A glutamate on an exposed helix, within reach of hydrogen-bond donors from the antibody's heavy chain, marked this site on a glutaredoxin from a Gammaproteobacteria bacterium. Every structure and binding outcome here was predicted, and none was measured.

Target sequence: MQTKFKVVVYGTKWCIYCIAARRLLKNKKIKYENIIVSNANKRKELELLSGGKTVPQIFINSKPIGGFDQLLSLEENGFLESMLEKS

Starting antibody Fv: VH: EVQLVESGGGLVQPGGSLRLSCAASGFPLKIRSMHWVRQAPGKGLEWVAYINPDYGLTSYADSVKGRFTISADTSKNTAYLQMNSLRAEDTAVYYCARLQFSPEEKKGGTYWGQGTLVTVSS VL: DIQMTQSPSSLSASVGDRVTITCRASQSIGNMLAWYQQKPGKAPKLLIYSADKLTSGVPSRFSGSRSGTDFTLTISSLQPEDFATYYCQQYFSTRLTFGQGTKVEIK

This is the structural model for those sequences.
Amino acid sequence: MQTKFKVVVYGTKWCIYCIAARRLLKNKKIKYENIIVSNANKRKELELLSGGKTVPQIFINSKPIGGFDQLLSLEENGFLESMLEKS
Amino acid sequence: EVQLVESGGGLVQPGGSLRLSCAASGFPLKIRSMHWVRQAPGKGLEWVAYINPDYGLTSYADSVKGRFTISADTSKNTAYLQMNSLRAEDTAVYYCARLQFSPEEKKGGTYWGQGTLVTVSS
Amino acid sequence: DIQMTQSPSSLSASVGDRVTITCRASQSIGNMLAWYQQKPGKAPKLLIYSADKLTSGVPSRFSGSRSGTDFTLTISSLQPEDFATYYCQQYFSTRLTFGQGTKVEIK
Repeated sequence: MQTKFKVVVYGTKWCIYCIAARRLLKNKKIKYENIIVSNANKRKELELLSGGKTVPQIFINSKPIGGFDQLLSLEENGFLESMLEKS
Repeated sequence: EVQLVESGGGLVQPGGSLRLSCAASGFPLKIRSMHWVRQAPGKGLEWVAYINPDYGLTSYADSVKGRFTISADTSKNTAYLQMNSLRAEDTAVYYCARLQFSPEEKKGGTYWGQGTLVTVSS
Repeated sequence: DIQMTQSPSSLSASVGDRVTITCRASQSIGNMLAWYQQKPGKAPKLLIYSADKLTSGVPSRFSGSRSGTDFTLTISSLQPEDFATYYCQQYFSTRLTFGQGTKVEIK
């Protein structure tokens, strides 16, 4: 996977948890790539890539971490910053 | 000092409703997520609900989804659990908890209230 | 949801015994696992976080370890105050789940 960002968010523009994920990252001043999944075929492709069936799906250092529940747990429990320091 | 105090438990008939309160002190609730965890008599711990007031995120165990509602009034520094359509299997001690497992003392710490008993019986 | 399978459900032991309790997660959770001690009529007390980090004030006879999705709580030399029920709990998701508990009883 080639990306210039350590964090990649797949989702939709208006989904509540997608908005929350982007807000969390913005509030933490974490740069991320935002990828809109616009149709059912792209959602199926995302499911294969991420292992998850819902949006958002978040990748850190090209590894899927799950959805907003997982991102928020990482932040609340002090693991998010250390994950971003690893190349 | 962080302190959590539950209230609102009691005896209720099946199909009834109760509202539990969790009064928080020593930290602003608006910057902390909260959980409700219950324990039926002689049984283990069961997670019930979660709220993050900052992100407006709530979630529920499947066993209570659609019947229970977690909320927070950050101006009163209090979280609530509205329990509707109560069943005998909802009988338990209900704890509110602030659970952050961070090594940083300012961000971390786990705190539990004393619990409040809910009994659902005819 | 992430299931936590804890074993044994109970055990009998004597003061001075080495006690081992295990939990298995239904999926990878990294090190995001906590161990609690609970005595009758009391709220749970955190012993271990991050799978192997001892909470401040908890005696060094308590330790935790991880191998993949298998997690272990060990009490190296059981003391009278350690007779209690122990729970594992994952926090990989904000949707928490607990193991079913292990009651440690006096032999």

Binder residues are marked HC (heavy chain) or LC (light chain), and unmarked residues belong to the target. Numbering is sequential along each chain. The glutamate, E76, accepted hydrogen bonds from HC S33, HC Y50 and HC N52. Each mutant was built on the best design so far, the incumbent, and compared with it.

## Mutant 1

Once HC F101W, LC M32W, LC F92K and LC S93R were adopted, predicted binding was far looser. HC F101 had rested on N77, LC M32 on S73, L74 and F79, and LC F92 on Q70, while LC S93 only grazed the target. The added bulk and charge may have been hard to accommodate, but no reliable complex emerged to single out a cause.

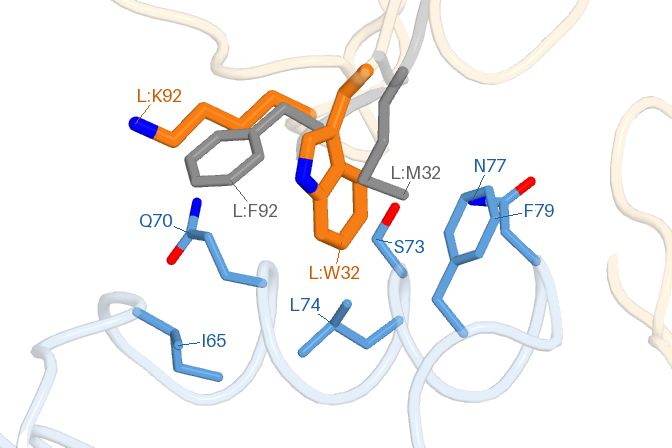
LC M32W and LC F92K near Q70, S73, L74 and F79, with old side chains gray, new ones orange and target residues blue. Dashes in these pictures mark polar contacts in a single prediction; the text goes by what most predictions agree on, which may be fewer bonds.

## Mutant 2

With HC Y55G, the binder was expected to bind less tightly. This CDR-H2 tyrosine had lain against R23, L24, F68 and L72. Glycine kept none of that, and neighboring contacts with R23 and Y17 also lapsed. The ring probably mattered because it covered a largely hydrophobic patch.

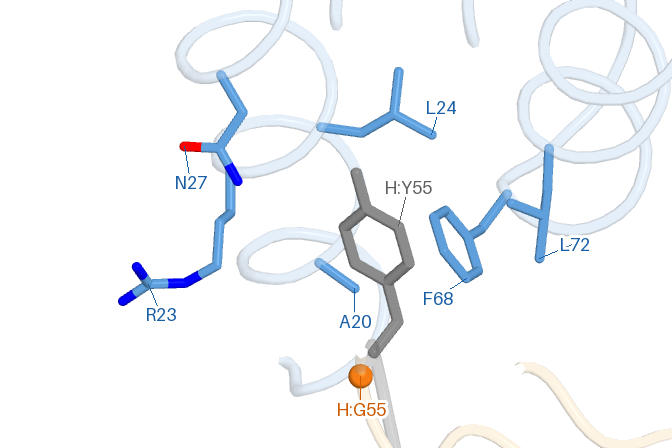
HC Y55G near R23, L24, F68 and L72.

## Mutant 3

HC Y50F with HC Y55D was strongly unfavorable for predicted binding. The model could not place the binder with confidence. Phenylalanine lacked the hydroxyl that had bonded to E76, and aspartate offered charge where a ring had met L24, F68 and L72. Either could have been costly.

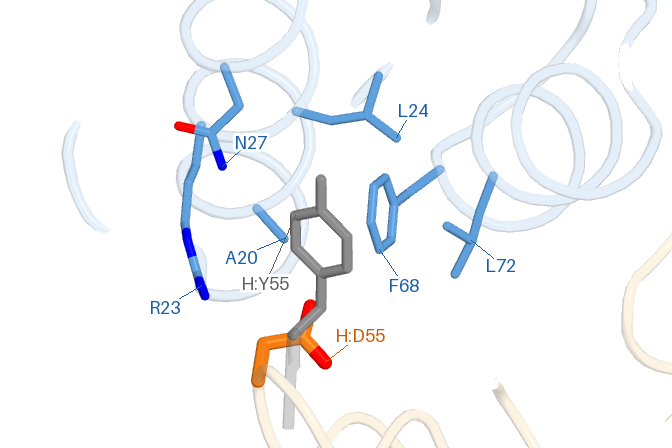
HC Y55D laid onto the earlier pose, near R23, L24, F68 and L72.

## Mutant 4

HC L57Y raised the computed affinity. In CDR-H2, leucine had touched Y17 and F68. Tyrosine kept these, reached L72 and D69, and hydrogen-bonded to D69, which also gained a backbone bond with LC T94. A ring with a polar tip seemed to suit this boundary between hydrophobic and acidic surface. The mutant became the incumbent.

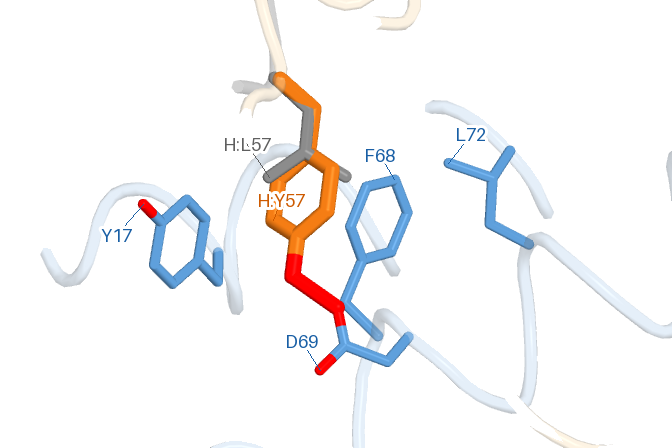
HC L57Y near Y17, F68, D69 and L72.

## Mutant 5

LC N31D was predicted to be indistinguishable from the incumbent. The CDR-L1 asparagine had only brushed F79, and aspartate made no lasting contact, so there was apparently little to lose. The incumbent stayed.

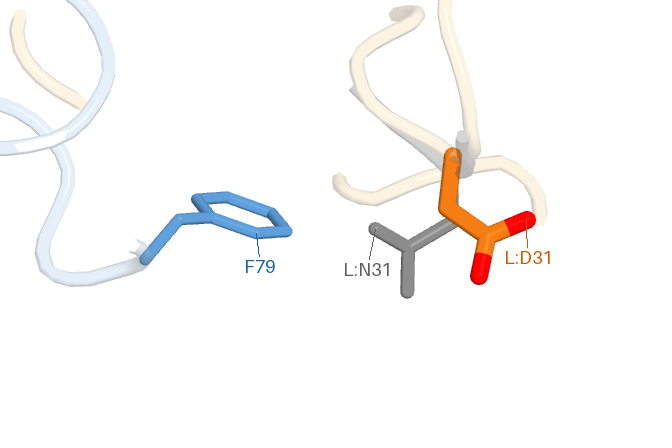
LC N31D near F79.

## Mutant 6

For HC F101Q, predicted affinity was essentially unaltered. Glutamine lost the ring's packing on N77 but kept the backbone hydrogen bond to it, suggesting that this CDR-H3 position did not need an aromatic group. The substitution was not kept.

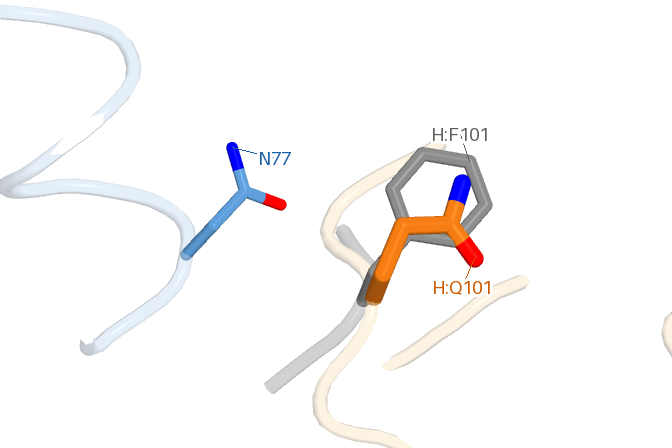
HC F101Q beside N77.

## Mutant 7

Once LC T94K was introduced, the modelled binder held the target far more loosely. The CDR-L3 threonine had packed on L72 and S73 and bonded to D69 through both side chain and backbone. Lysine kept the packing and formed a salt bridge with E76, but lost the side-chain bond to D69. The contacts did not fully explain so large a drop, though a long, charged side chain may have fitted poorly here.

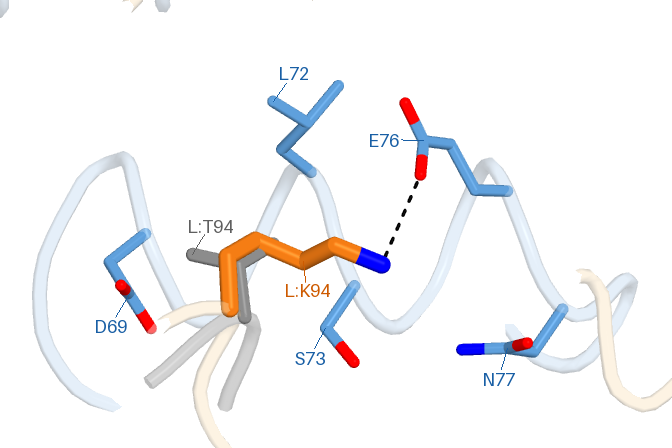
LC T94K near D69, L72, S73 and E76.

## Mutant 8

With HC F101L and LC M32A, the binder was expected to bind more tightly. Leucine preserved the backbone bond to N77. Alanine still touched F79 but gave up L74, which LC F92 now reached, while HC Q100 settled against E76. Smaller side chains may have let the loops seat better, though neither substitution was tested alone. Both were carried forward.

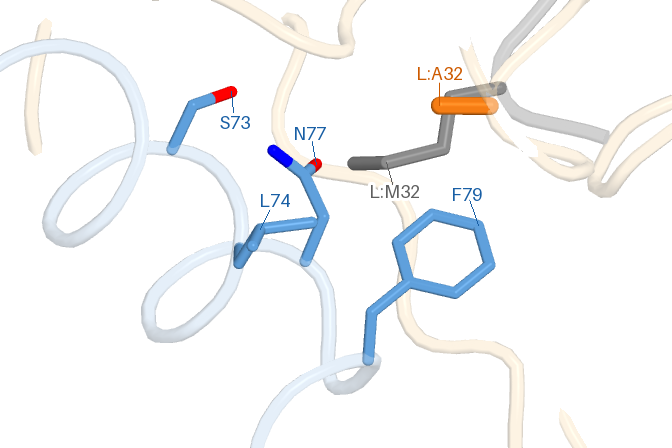
LC M32A near S73, L74, N77 and F79.

## Mutant 9

LC N31D, on the new incumbent, was neutral for predicted binding. Asparagine and aspartate alike only skimmed F79, consistent with a peripheral position. It was not adopted.

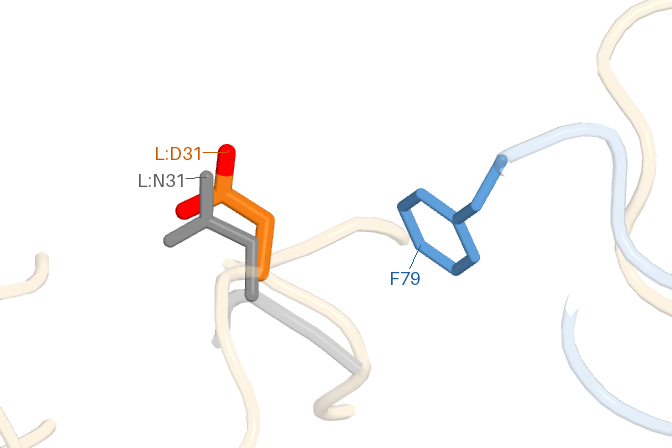
LC N31D beside F79.

## Mutant 10

LC S93T lowered the computed affinity. In the incumbent, this CDR-L3 serine hydrogen-bonded to D69. Threonine leaned on Q70 instead, while LC F92 lost I65 and L74, and LC T94 lost L72. Even one extra methyl group appeared to disturb the loop.

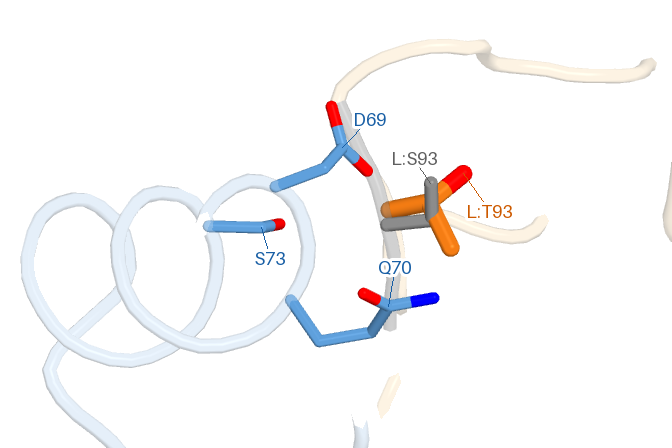
LC S93T near D69, Q70 and S73.

## Mutant 11

HC P103F probably bound about as well as the incumbent, according to the prediction. The CDR-H3 proline had been at the fringe of N77 and G78, and the larger ring found no stable partner. Proline was retained.

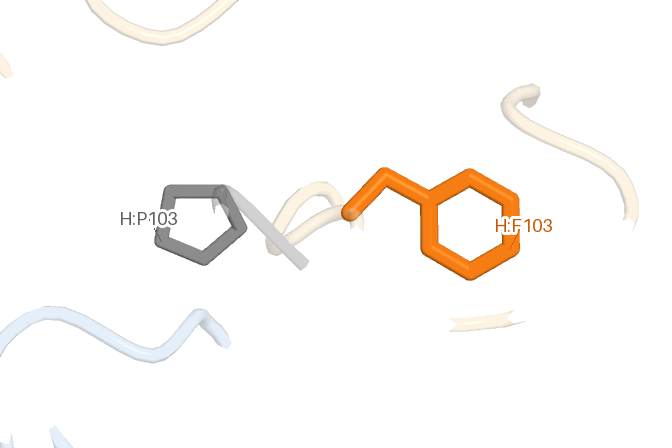
HC P103F, with the old binder laid onto the new pose and no target residue close enough to draw.

## Mutant 12

For LC S93L, predicted affinity was compromised. Leucine could not replace the serine's bond to D69 and lay on Q70. LC F92 gained a backbone bond to S73 but left I65, and LC T94 left L72, again suggesting that bulk displaced the loop.

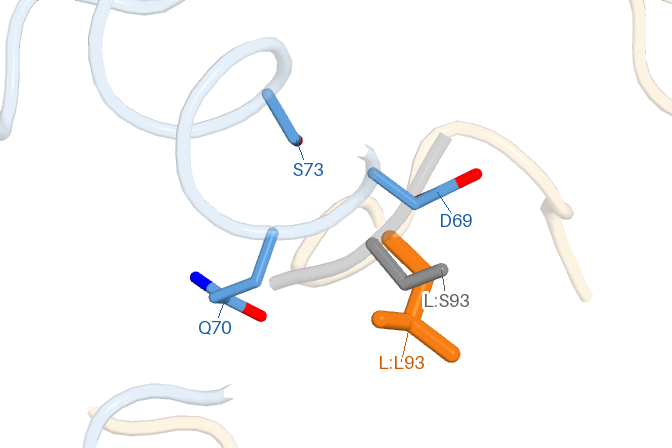
LC S93L near D69, Q70 and S73.

## Mutant 13

Once HC D54R, HC Q100P, HC L101S and LC T55Q were combined, predicted binding was far looser. HC D54's salt bridge and backbone bond to R23 disappeared, as did HC Q100's packing on E76 and HC L101's bond to N77. LC position 55 stayed clear of the target. New backbone bonds to E76 and N77 came with losses at D69. Proline may have reshaped CDR-H3, but its effect was not isolated.

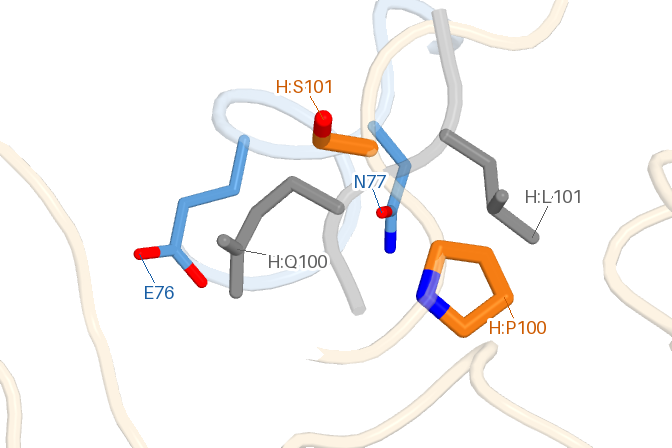
HC L101S and HC Q100P near E76 and N77.

## Mutant 14

With LC S93K, the binder was expected to bind less tightly. Despite its positive charge, lysine did not pair with D69. It rested on Q70, and LC F92 lost I65, as with threonine and leucine. Serine's small size was the likeliest reason it suited this position.

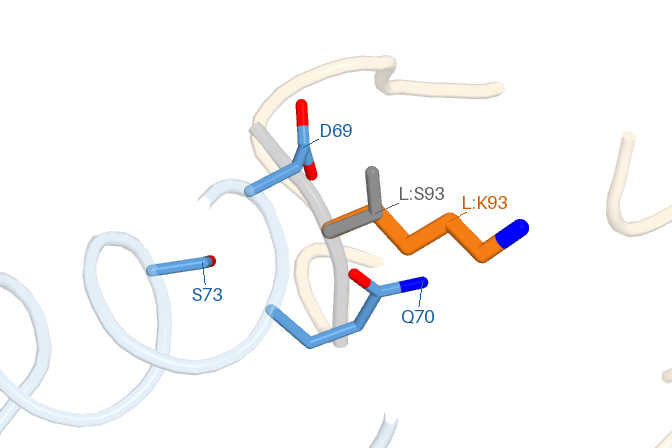
LC S93K near D69, Q70 and S73.

## Mutant 15

HC D54R alone was neutral for predicted binding and was not kept. Aspartate's salt bridge and backbone bond to R23 gave way to a glancing contact. Exposed ion pairs often contribute little because water competes for both charges, which may have applied here. This substitution alone therefore did not account for the drop in mutant 13.

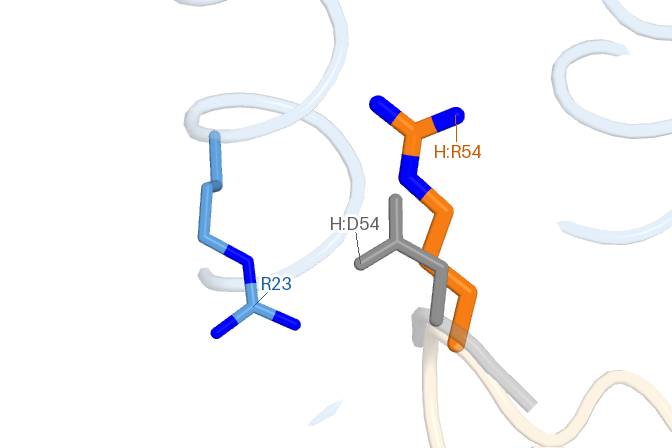
HC D54R beside R23.

## Mutant 16

HC S33Y with HC Y57D sharply lowered the computed affinity. No dependable binding geometry was found. Tyrosine may have crowded the spot where the CDR-H1 serine had bonded to E76, while aspartate removed the ring from Y17, F68 and L72 and could have repelled D69. The two effects could not be separated.

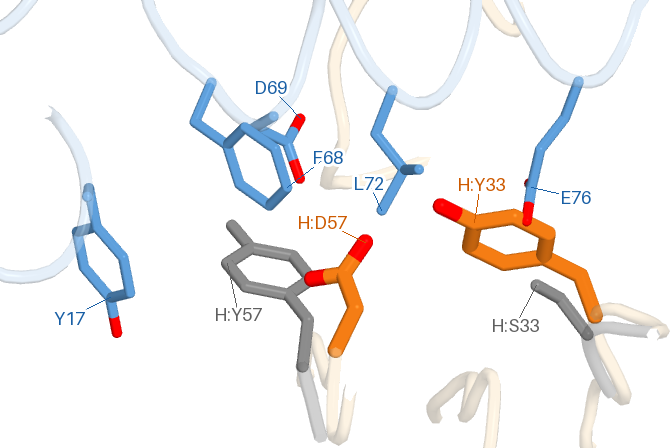
HC S33Y and HC Y57D laid onto the earlier pose, near Y17, F68, D69, L72 and E76.

## Mutant 17

HC P53L, HC S102H, LC G30I and LC N31D together were predicted to bind more tightly than the incumbent. Histidine packed on N77 and G78, where serine had only brushed N77, and isoleucine reached F79, which glycine had not. HC L53 made no lasting contact, and LC D31 remained marginal. LC S93 gained a bond to Q70, while the salt bridge to R23 and LC T94's side-chain bond to D69 were lost. The added packing plausibly drove the gain, but no single substitution could be credited. All four were carried forward.

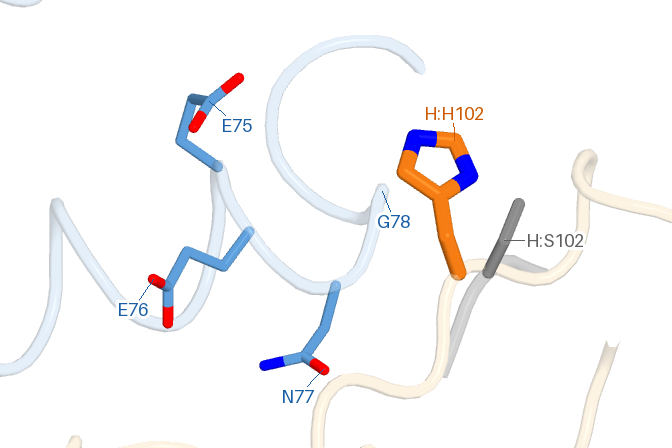
HC S102H near E76, N77 and G78.

## Mutant 18

For HC Y55D, LC Y91F, LC F92L and LC T94K together, predicted affinity was severely compromised. The binder had no convincing placement. LC Y91 had packed on N77 and F79, and LC F92 on I65, Q70 and L74. Since HC Y55D and LC T94K had each appeared in much poorer mutants, the other two substitutions could not be judged.

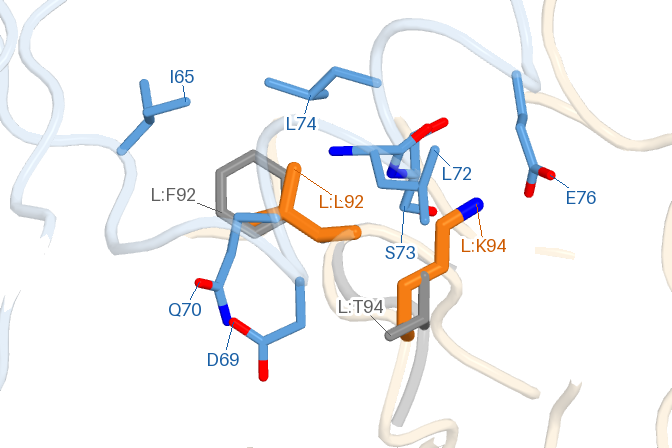
LC T94K and LC F92L laid onto the earlier pose, near I65, D69, Q70, L72, L74 and E76.

## What the predictions favored

Mutant 17 was the best design overall, with a confidently modelled interface and far better predicted binding than the start. It carried HC P53L, HC L57Y, HC F101L, HC S102H, LC G30I, LC N31D and LC M32A.

Final Fv: VH: EVQLVESGGGLVQPGGSLRLSCAASGFPLKIRSMHWVRQAPGKGLEWVAYINLDYGYTSYADSVKGRFTISADTSKNTAYLQMNSLRAEDTAVYYCARLQLHPEEKKGGTYWGQGTLVTVSS VL: DIQMTQSPSSLSASVGDRVTITCRASQSIIDALAWYQQKPGKAPKLLIYSADKLTSGVPSRFSGSRSGTDFTLTISSLQPEDFATYYCQQYFSTRLTFGQGTKVEIK

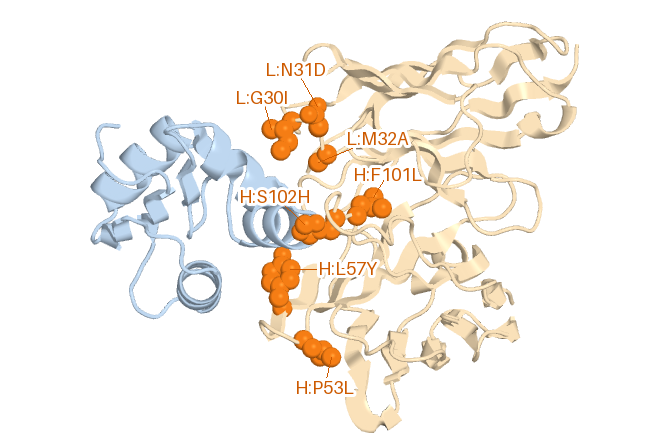
The final complex, with the target pale blue, the binder pale orange and side chains that differ from the start as orange spheres.

The predictions favored tyrosines at HC 55 and HC 57, covering Y17, L24, F68 and L72. They also favored designs that kept HC S33, HC Y50 and HC N52 bonded to E76, although these were never varied singly. Beside D69 and Q70, small hydroxyl side chains did best: serine at LC 93 and threonine at LC 94, with LC F92 free to reach I65 and L74.

Around N77, G78 and F79, the preferred combination was leucine at HC 101, histidine at HC 102, isoleucine at LC 30 and alanine at LC 32. HC 54, HC 103 and LC 31 tolerated the substitutions tried. The changes to avoid were removing the CDR-H2 rings, enlarging LC 93 and placing lysine at LC 94, even where a new salt bridge could form.